# Fitting a nanobody to a mixed-charge site on a DUF7210 protein

Lysines, acidic residues and hydrophobic side chains lay close together at this site, spread over strands, loops and a helix. A binder had to accommodate both signs of charge while packing against the nonpolar surface between them. The target was a DUF7210 domain-containing protein from Clostridium, and the binder was a nanobody of 126 residues. All structures and binding verdicts came from computed predictions of the interface, not from measurement.

Target sequence: MASKKDIEMVKVKALKNIKYNTTIVNADDEFEINKVDEEELVKNNLVKVLEVIITQEEEKTNTEESK

Starting nanobody: QVQLQESGGGLVQAGGSLRLSCAASGGTSSIDDMAWFRQAPGKAREFAAGIVVENGAADYEDSVKGRFTISRDNAKNTMYLQMNSLKPEDTAVYYCAANIPRPAINVGSEDNYDYWGKGTQVTVSS

A model of the two together, with the target as the first chain:
């Protein structure tokens, strides 16, 4: 497998009932968005940033969770 | 250019039911979300129900939850609003709305919808 680029996520709180991608999120619920969407969603008063989740390295196979 | 046409409005007694339809035409493959808004006389237009075209996820305004059901027939590009247990307070012009793809929208804000129908009157008498 080729190495994957790190995924940068932002934990946010919905300020309104919103649709993010195909998911409906109720006002006051906390959820994660891709960092690339942060500026637009904050500018449009859809979310409030709670914390930046920097770097999740993800190399997974179908059996990775066995322990 | 997407065009929306509502139908199914009318006069009904309290406790009755109506089913509204909204047919979409023209460029409909680019519609991401659809919704019903309603405007009672002298009041601001308010969200009633919305639906995500791709997966059918729905959201409802609290005062209609449990009484109204939004659905969509993707093959017909038609959205429906089944309104049961109607109350005089449900009297309003009901508008169909739709938008083009965005990363996110405020589901309940009319500013987030690009296309609007002409509206259909629903009148609930006691």
């Amino acid at each position: 497998m080729a190495s994957k680029k790190d995924i940068e996520m932002v934990k946010v709180k919905a300020l309104k009932n919103i649709k993010y991608n195909t998911t409906i999120v109720n006002a006051d619920d906390e959820f994660e968005i891709n960092k690339v969407d942060e500026e637009e969603l904050v500018k449009n008063n859809l979310v409030k940033v709670l914390e930046v989740i920097i770097t999740q390295e993800e190399e997974k196979t179908n059996t990775e969770e066995s322990k | 250019q997407v065009q929306l046409q509502e139908s199914g409005g009318g006069l009904v007694q309290a406790g009755g039911s109506l089913r509204l339809s909204c047919a979409a035409s023209g460029g409909t493959s680019s519609i991401d979300d659809m919704a019903w808004f309603r405007q009672a006389p002298g009041k601001a237009r308010e969200f009633a129900a919305g639906i995500v075209v791709e997966n059918g996820a729905a959201d409802y305004e609290d005062s209609v939850k449990g009484r109204f059901t939004i659905s969509r027939d993707n093959a017909k590009n038609t959205m429906y609003l089944q309104m049961n247990s109607l109350k005089p307070e449900d009297t309003a012009v009901y508008y169909c709305a739709a938008n083009i793809p965005r990363p996110a929208i405020n589901v309940g804000s009319e500013d987030n919808y690009d296309y609007w129908g002409k509206g259909t009157q629903v009148t609930v008498s006691s």

Numbering runs sequentially along each chain and follows no antibody scheme. Every mutation was in the nanobody. At the start, its CDR3 loop made backbone hydrogen bonds to target Asn17, Lys19 and Asn21. CDR1 formed salt bridges with target Lys19, and CDR2 lay against target Thr22 and Ile24.

## 1. Position 103

The first candidate changed Pro103 to Ile in CDR3. The proline had touched target Glu40 and shared a backbone hydrogen bond with target Asn21.

The mutation was predicted to stabilize the complex and was carried forward. Isoleucine kept both contacts and also reached target Tyr20 and Asp37, so the gain probably came from broader packing.

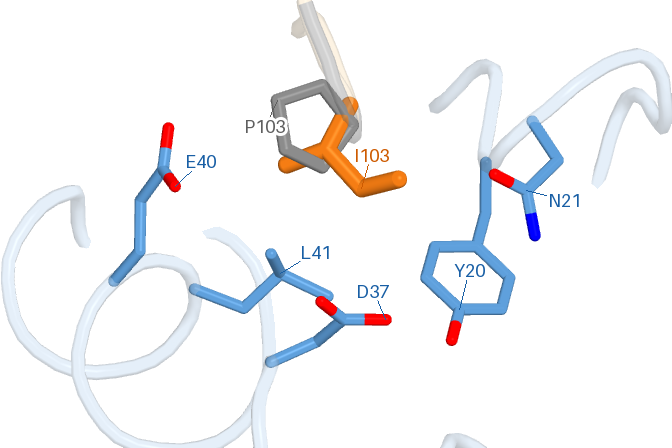
Pro103 to Ile near target Tyr20, Asn21, Asp37 and Glu40, with the old side chain gray, the new one orange and target residues blue. Dashes in these pictures mark polar contacts in a single prediction; the text follows the consensus of the predictions, so the two can differ.

## 2. Position 103

Next came Ile103 to Arg, replacing the side chain that lay against target Tyr20, Asp37 and Glu40.

Predicted affinity was about the same, and isoleucine stayed. Arginine kept the Tyr20 contact and the backbone bond, formed a salt bridge with Asp37 and lost touch with Glu40. The new charge pair may only have offset the lost packing.

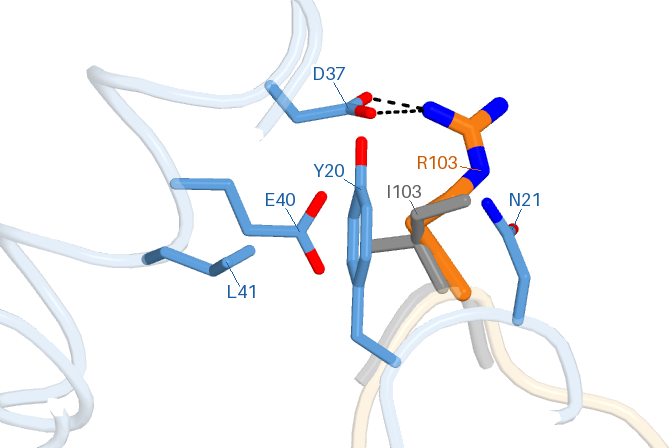
Ile103 to Arg near target Tyr20, Asp37 and Glu40.

## 3. Position 103

Ile103 to Glu put the opposite charge against the same target residues.

This candidate ranked lower and was set aside. It had no reliable modelled pose, but repulsion from target Asp37 and Glu40 would explain why an acid fared worse than isoleucine or arginine.

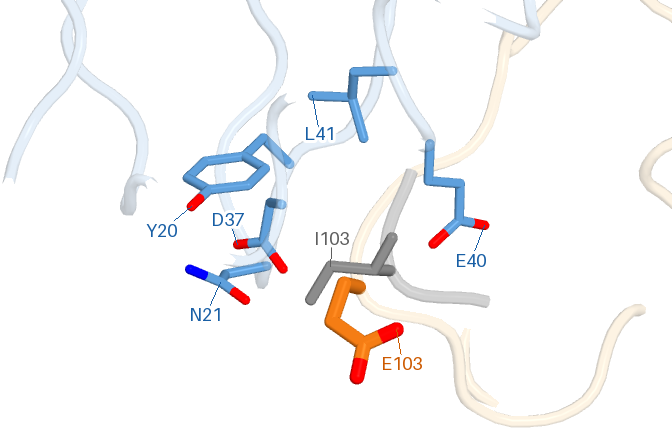
Ile103 to Glu near target Tyr20, Asp37 and Glu40.

## 4. Position 106

Asn106 to Pro altered a CDR3 residue that rested against target Lys16.

The candidate was predicted to bind far more weakly, with no dependable placement, and was dropped. Proline removes a polar side chain and restricts the backbone, which may have disturbed the target hydrogen bonds made by neighboring Ile105 and Val107.

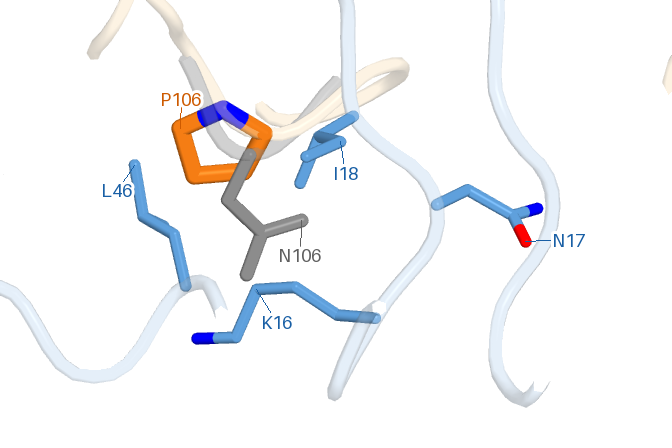
Asn106 to Pro near target Lys16, Asn17 and Leu46.

## 5. Position 102

Arg102 to Glu reversed the charge of a CDR3 residue that only grazed target Lys19.

Predicted affinity was much lower, so arginine remained. The binding geometry became uncertain, and so slight a contact did not explain the loss. Arginine may have supported the loop's shape.

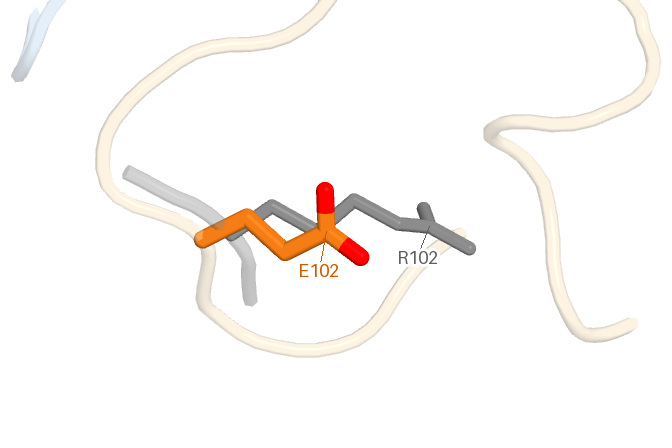
Arg102 to Glu, with no target residue close enough to be drawn.

## 6. Positions 32, 52, 55 and 103

This candidate combined Asp32 to Val, Val52 to Ile, Asn55 to Asp and Ile103 to Leu. On the target, Asp32 had paired with Lys19, and Val52 had packed against Lys19, Thr22 and Ile24. Asn55 had bonded to the Thr22 backbone, while Ile103 lay by Tyr20 and the helix.

The set ranked far lower and was discarded without yielding a trustworthy pose. Removing the acid beside Lys19 was a plausible cost, though no single mutation could be blamed.

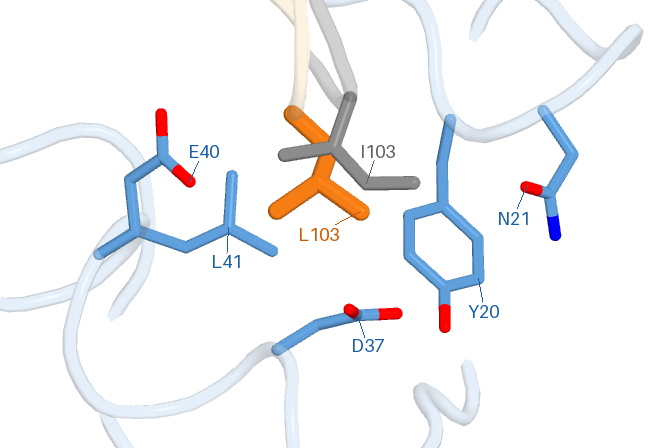
Ile103 to Leu near target Tyr20, Asp37 and Glu40.

## 7. Position 52

Val52 to Asn changed the CDR2 side chain nestled among target Lys19, Thr22 and Ile24.

It was predicted to destabilize the complex greatly and was not kept. No clear pose emerged. Asparagine is similar in size to valine, so the likely problem was a polar amide in a spot suited to hydrocarbon.

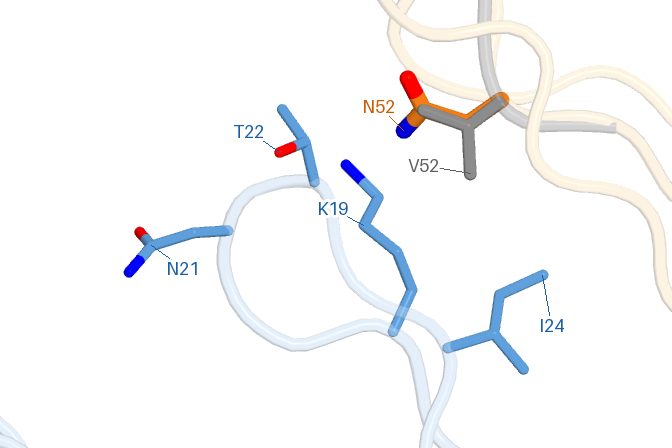
Val52 to Asn, laid onto the earlier design's pose, near target Lys19, Thr22 and Ile24.

## 8. Positions 32, 33, 102 and 103

Asp32 to Tyr, Asp33 to Ile, Arg102 to Lys and Ile103 to Val came together. Both aspartates had formed salt bridges with target Lys19, which Arg102 brushed, and Ile103 had covered target Tyr20, Asp37 and Glu40.

Far weaker binding was predicted, and the best design so far stood. The complex could not be modelled with confidence. Stripping Lys19 of its acidic partners probably hurt, but the CDR3 mutations may also have contributed.

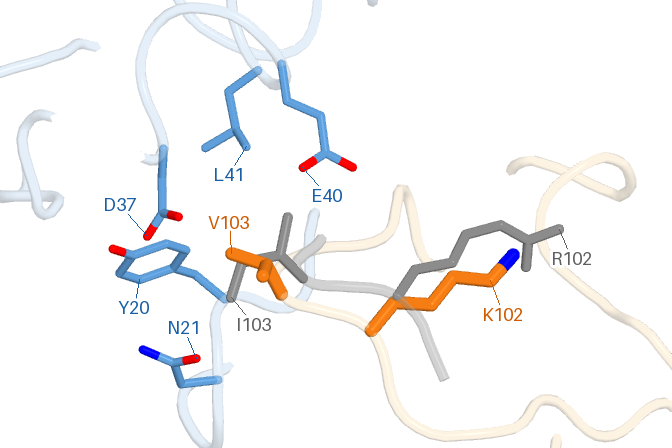
Ile103 to Val and Arg102 to Lys near target Tyr20, Asn21, Asp37 and Glu40.

## 9. Position 52

Val52 to Phe introduced an aromatic ring where valine had met target Lys19, Thr22 and Ile24.

The candidate ranked much lower, lacked a reliable pose and was dropped. The ring was probably too bulky. Together with the asparagine result, this suggested that the position needed to be both compact and nonpolar.

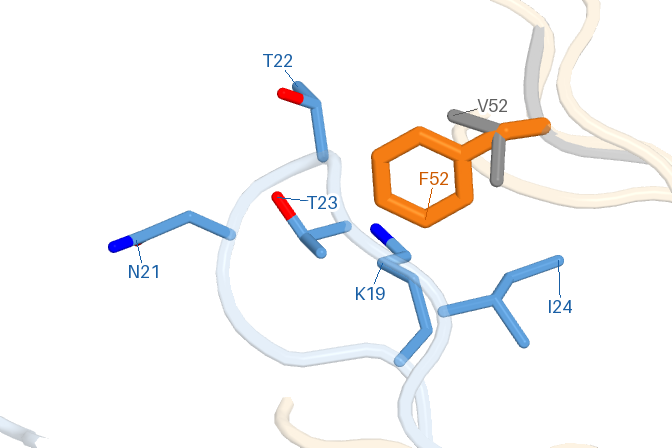
Val52 to Phe, laid onto the earlier design's pose, near target Lys19, Thr22 and Ile24.

## 10. Positions 52, 58, 59 and 105

The mutations were Val52 to Ser, Ala58 to Glu, Asp59 to Arg and Ile105 to Lys. Val52 and Asp59 had packed on target Ile24, which Ala58 just reached. Asp59 had also hydrogen-bonded to target Asn17, and Ile105 to the target Lys19 backbone.

Predicted affinity fell steeply, and none was retained. With the pose unresolved, possible causes included lost packing at 52 and added positive charge near Lys19.

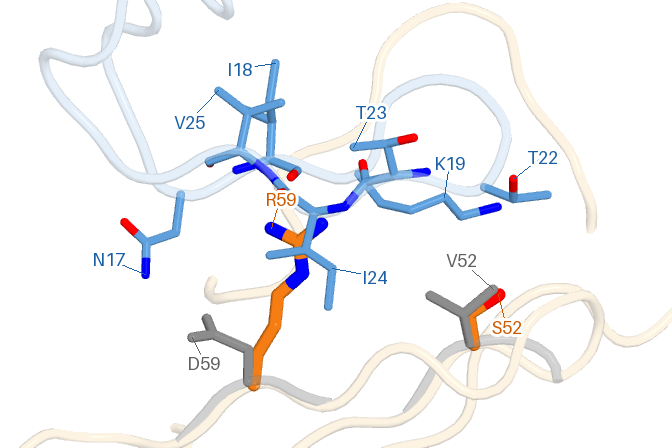
Val52 to Ser and Asp59 to Arg, laid onto the earlier design's pose, near target Asn17, Lys19, Thr22 and Ile24.

## 11. Position 104

Ala104 to Asn replaced a CDR3 methyl group that sat against target Tyr20 and Leu41.

The complex was predicted to be far less stable, so alanine stayed. No convincing pose was found. A larger, polar side chain probably fitted poorly against this hydrophobic pair.

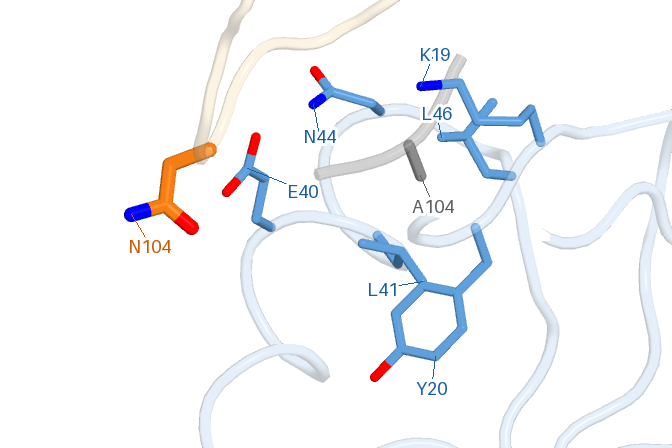
Ala104 to Asn, laid onto the earlier design's pose, near target Tyr20, Glu40 and Leu41.

## 12. Position 106

Asn106 to Asp changed the amide beside target Lys16 into an acid.

This candidate was predicted to bind more tightly and became the best design so far. Aspartate still packed against Lys16. No salt bridge was modelled, but a negative charge near the lysine plausibly helped with little change in shape.

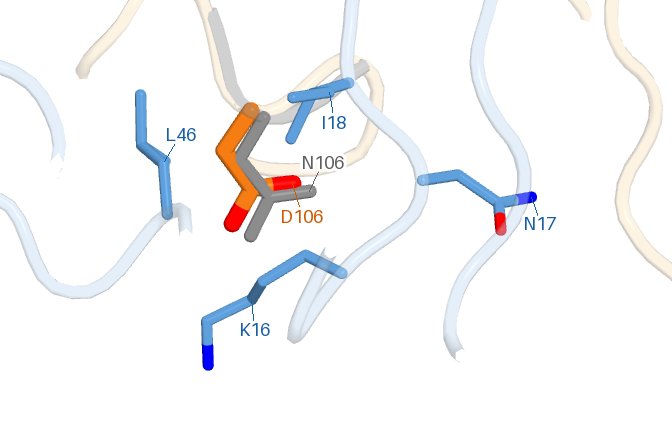
Asn106 to Asp near target Lys16, Asn17 and Leu46.

## 13. Positions 28, 57 and 100

Thr28 to Val, Ala57 to Gly and Ile100 to Lys altered each of the CDRs. Only Ala57 had a steady contact, with target Ile24.

The combination ranked higher, and all three were carried forward. Gly57 only skimmed Ile24, and the other two still made no lasting contact. The contacts did not explain the gain, which may have reflected loop conformation.

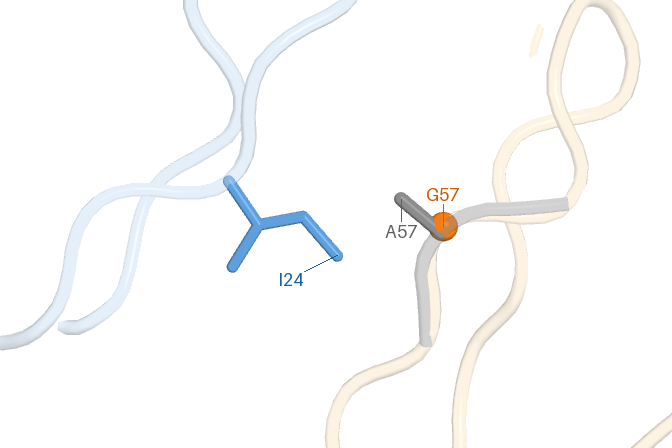
Ala57 to Gly near target Ile24.

## 14. Positions 32, 54, 55 and 112

This candidate carried Asp32 to Glu, Glu54 to Gly, Asn55 to His and Asn112 to Ser. Asp32 had paired with target Lys19, Glu54 and Asn55 had engaged target Thr22, and Asn112 had no steady partner.

Predicted affinity was higher, and the set was adopted. Glu32 kept the salt bridge, while the other new residues made no steady contact. Binder Val53 took over from Val52 against Thr22, and Asp59 left target Ile24. New hydrogen bonds joined the backbones of binder Gly56 and Ile24, and linked binder Arg102 to Lys19 through a backbone group. A resettled CDR2 may have helped, but no mutation could be credited alone.

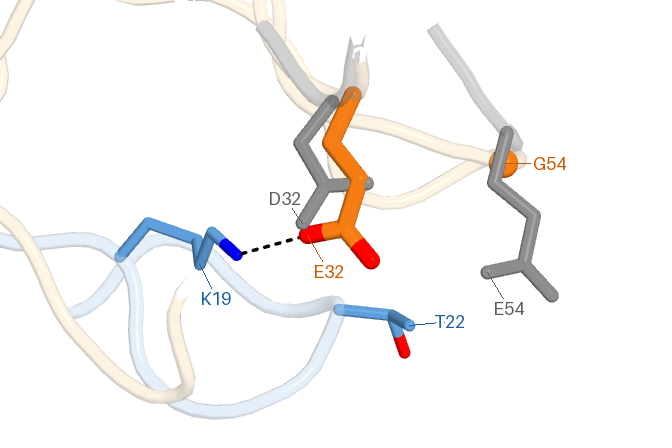
Asp32 to Glu and Glu54 to Gly near target Lys19 and Thr22.

## 15. Positions 33, 56, 57 and 59

Asp33 to Glu accompanied Gly56 to Glu, Gly57 to Ile and Asp59 to Leu. The old residues had supplied a salt bridge to target Lys19, the backbone bond and a light contact with target Ile24, and a hydrogen bond to target Asn17.

The candidate ranked far lower and was set aside. Ile57 and Leu59 packed on Ile24, but the salt bridge and both hydrogen bonds vanished. Binder Val53, Arg102 and Ile103 also lost contacts. The added packing apparently could not compensate.

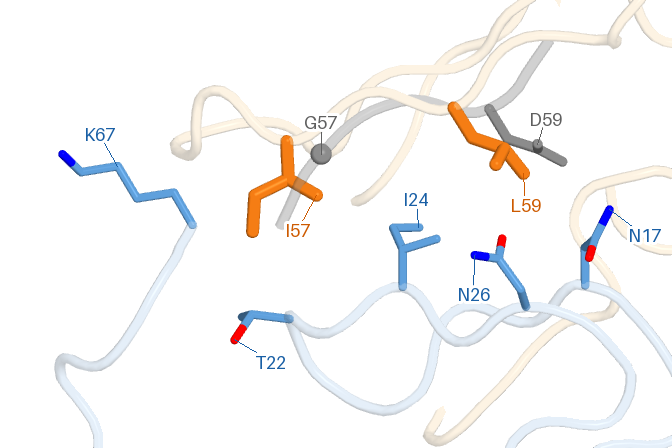
Asp59 to Leu and Gly57 to Ile near target Asn17, Thr22 and Ile24.

## 16. Position 105

Ile105 to Thr changed a CDR3 residue that packed against target Lys19 and bonded to its backbone.

Much weaker binding was predicted, and isoleucine stayed. Threonine kept both contacts and binder Asp106 reached target Leu46, but binder Gly56 lost its bond to target Ile24. The local contacts did not explain so large a drop, though a smaller, polar side chain may have covered the lysine's hydrocarbon stem less well.

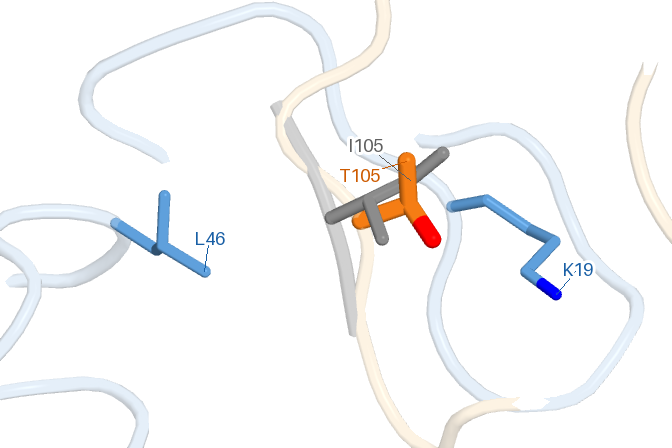
Ile105 to Thr near target Lys19 and Leu46.

## 17. Positions 33, 100 and 106

Asp33 to Thr, Lys100 to Val and Asp106 to Arg were combined. Asp33 had paired with target Lys19, Asp106 had touched target Lys16, and Lys100 had no steady contact.

These mutations were predicted to destabilize the complex severely and were not kept. Thr33 hardly reached Lys19, and Arg106 put positive charge beside Lys16. Binder Val53 and Val107 also lost packing on target Thr22 and Asn17, respectively. Poorer charge matching was a likely cause, though the effects could not be separated.

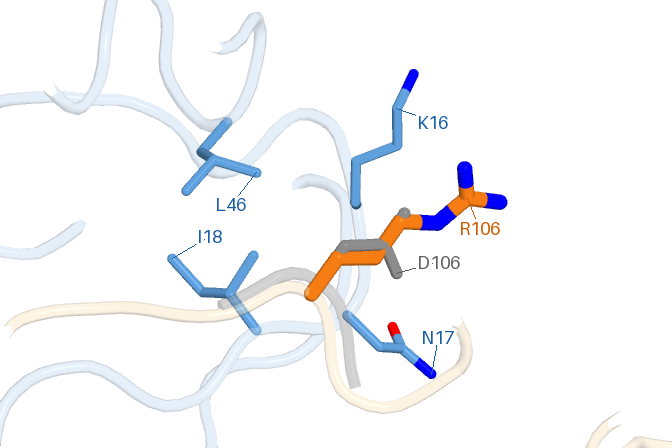
Asp106 to Arg near target Lys16, Asn17 and Leu46.

## 18. Position 106

Asp106 to Ile exchanged the acid beside target Lys16 for a branched hydrocarbon.

Predicted affinity was far lower, with no reliable pose, and aspartate remained. Like the proline result, this suggested a position suited to a small polar side chain.

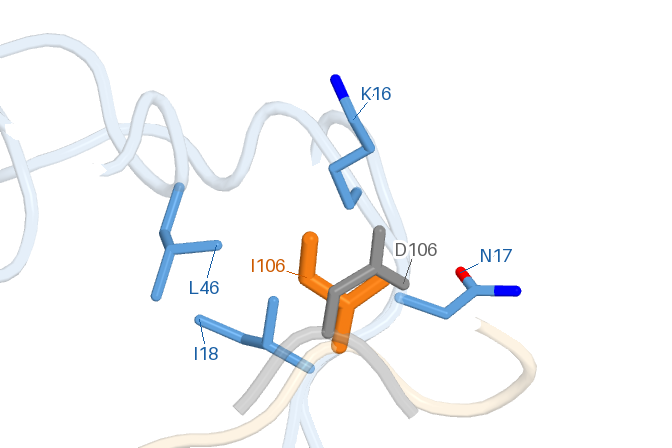
Asp106 to Ile near target Lys16, Asn17 and Leu46.

## The resulting design

Candidate 14 was the best overall. It ranked far higher than the start, and its interface was predicted with confidence. It carried Pro103 to Ile, Asn106 to Asp and the mutation sets of candidates 13 and 14.

Final nanobody: QVQLQESGGGLVQAGGSLRLSCAASGGVSSIEDMAWFRQAPGKAREFAAGIVVGHGGADYEDSVKGRFTISRDNAKNTMYLQMNSLKPEDTAVYYCAANKPRIAIDVGSEDSYDYWGKGTQVTVSS

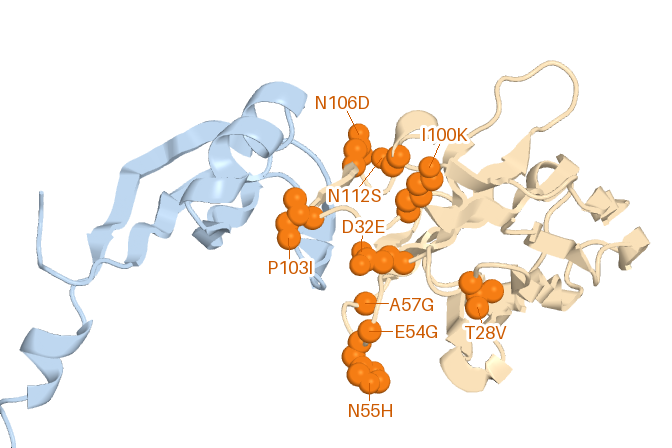
The whole final complex, with the target pale blue, the binder pale orange and side chains that differ from the start as orange spheres.

## What this target wants from a binder

The predictions favored a CDR3 whose backbone bonded to target Asn21, Lys19 and Asn17 through binder positions 103, 105 and 107. Isoleucine suited 103, where arginine did about as well and glutamate did worse. Position 104 favored alanine over asparagine against target Tyr20 and Leu41, and 105 favored isoleucine over threonine. Beside target Lys16, aspartate was the best choice tried at 106, with proline and isoleucine strongly disfavored. Arg102 resisted charge reversal despite its slight contact.

Target Lys19 was central, flanked by binder Glu32 and Asp33 and packed against Val52, Ile105 and Val107. Every candidate that removed one of those acids ranked far lower, although each carried other mutations too. Position 52 favored compact, nonpolar valine over a polar amide or an aromatic ring.

On evidence from combined mutations, the predictions also favored a glycine-rich CDR2, with Val53 on target Thr22, Gly56 bonded to target Ile24 and Asp59 bonded to target Asn17. They argued against trading those hydrogen bonds for hydrophobic bulk, and against placing like charges beside the target's lysines or its acidic helix.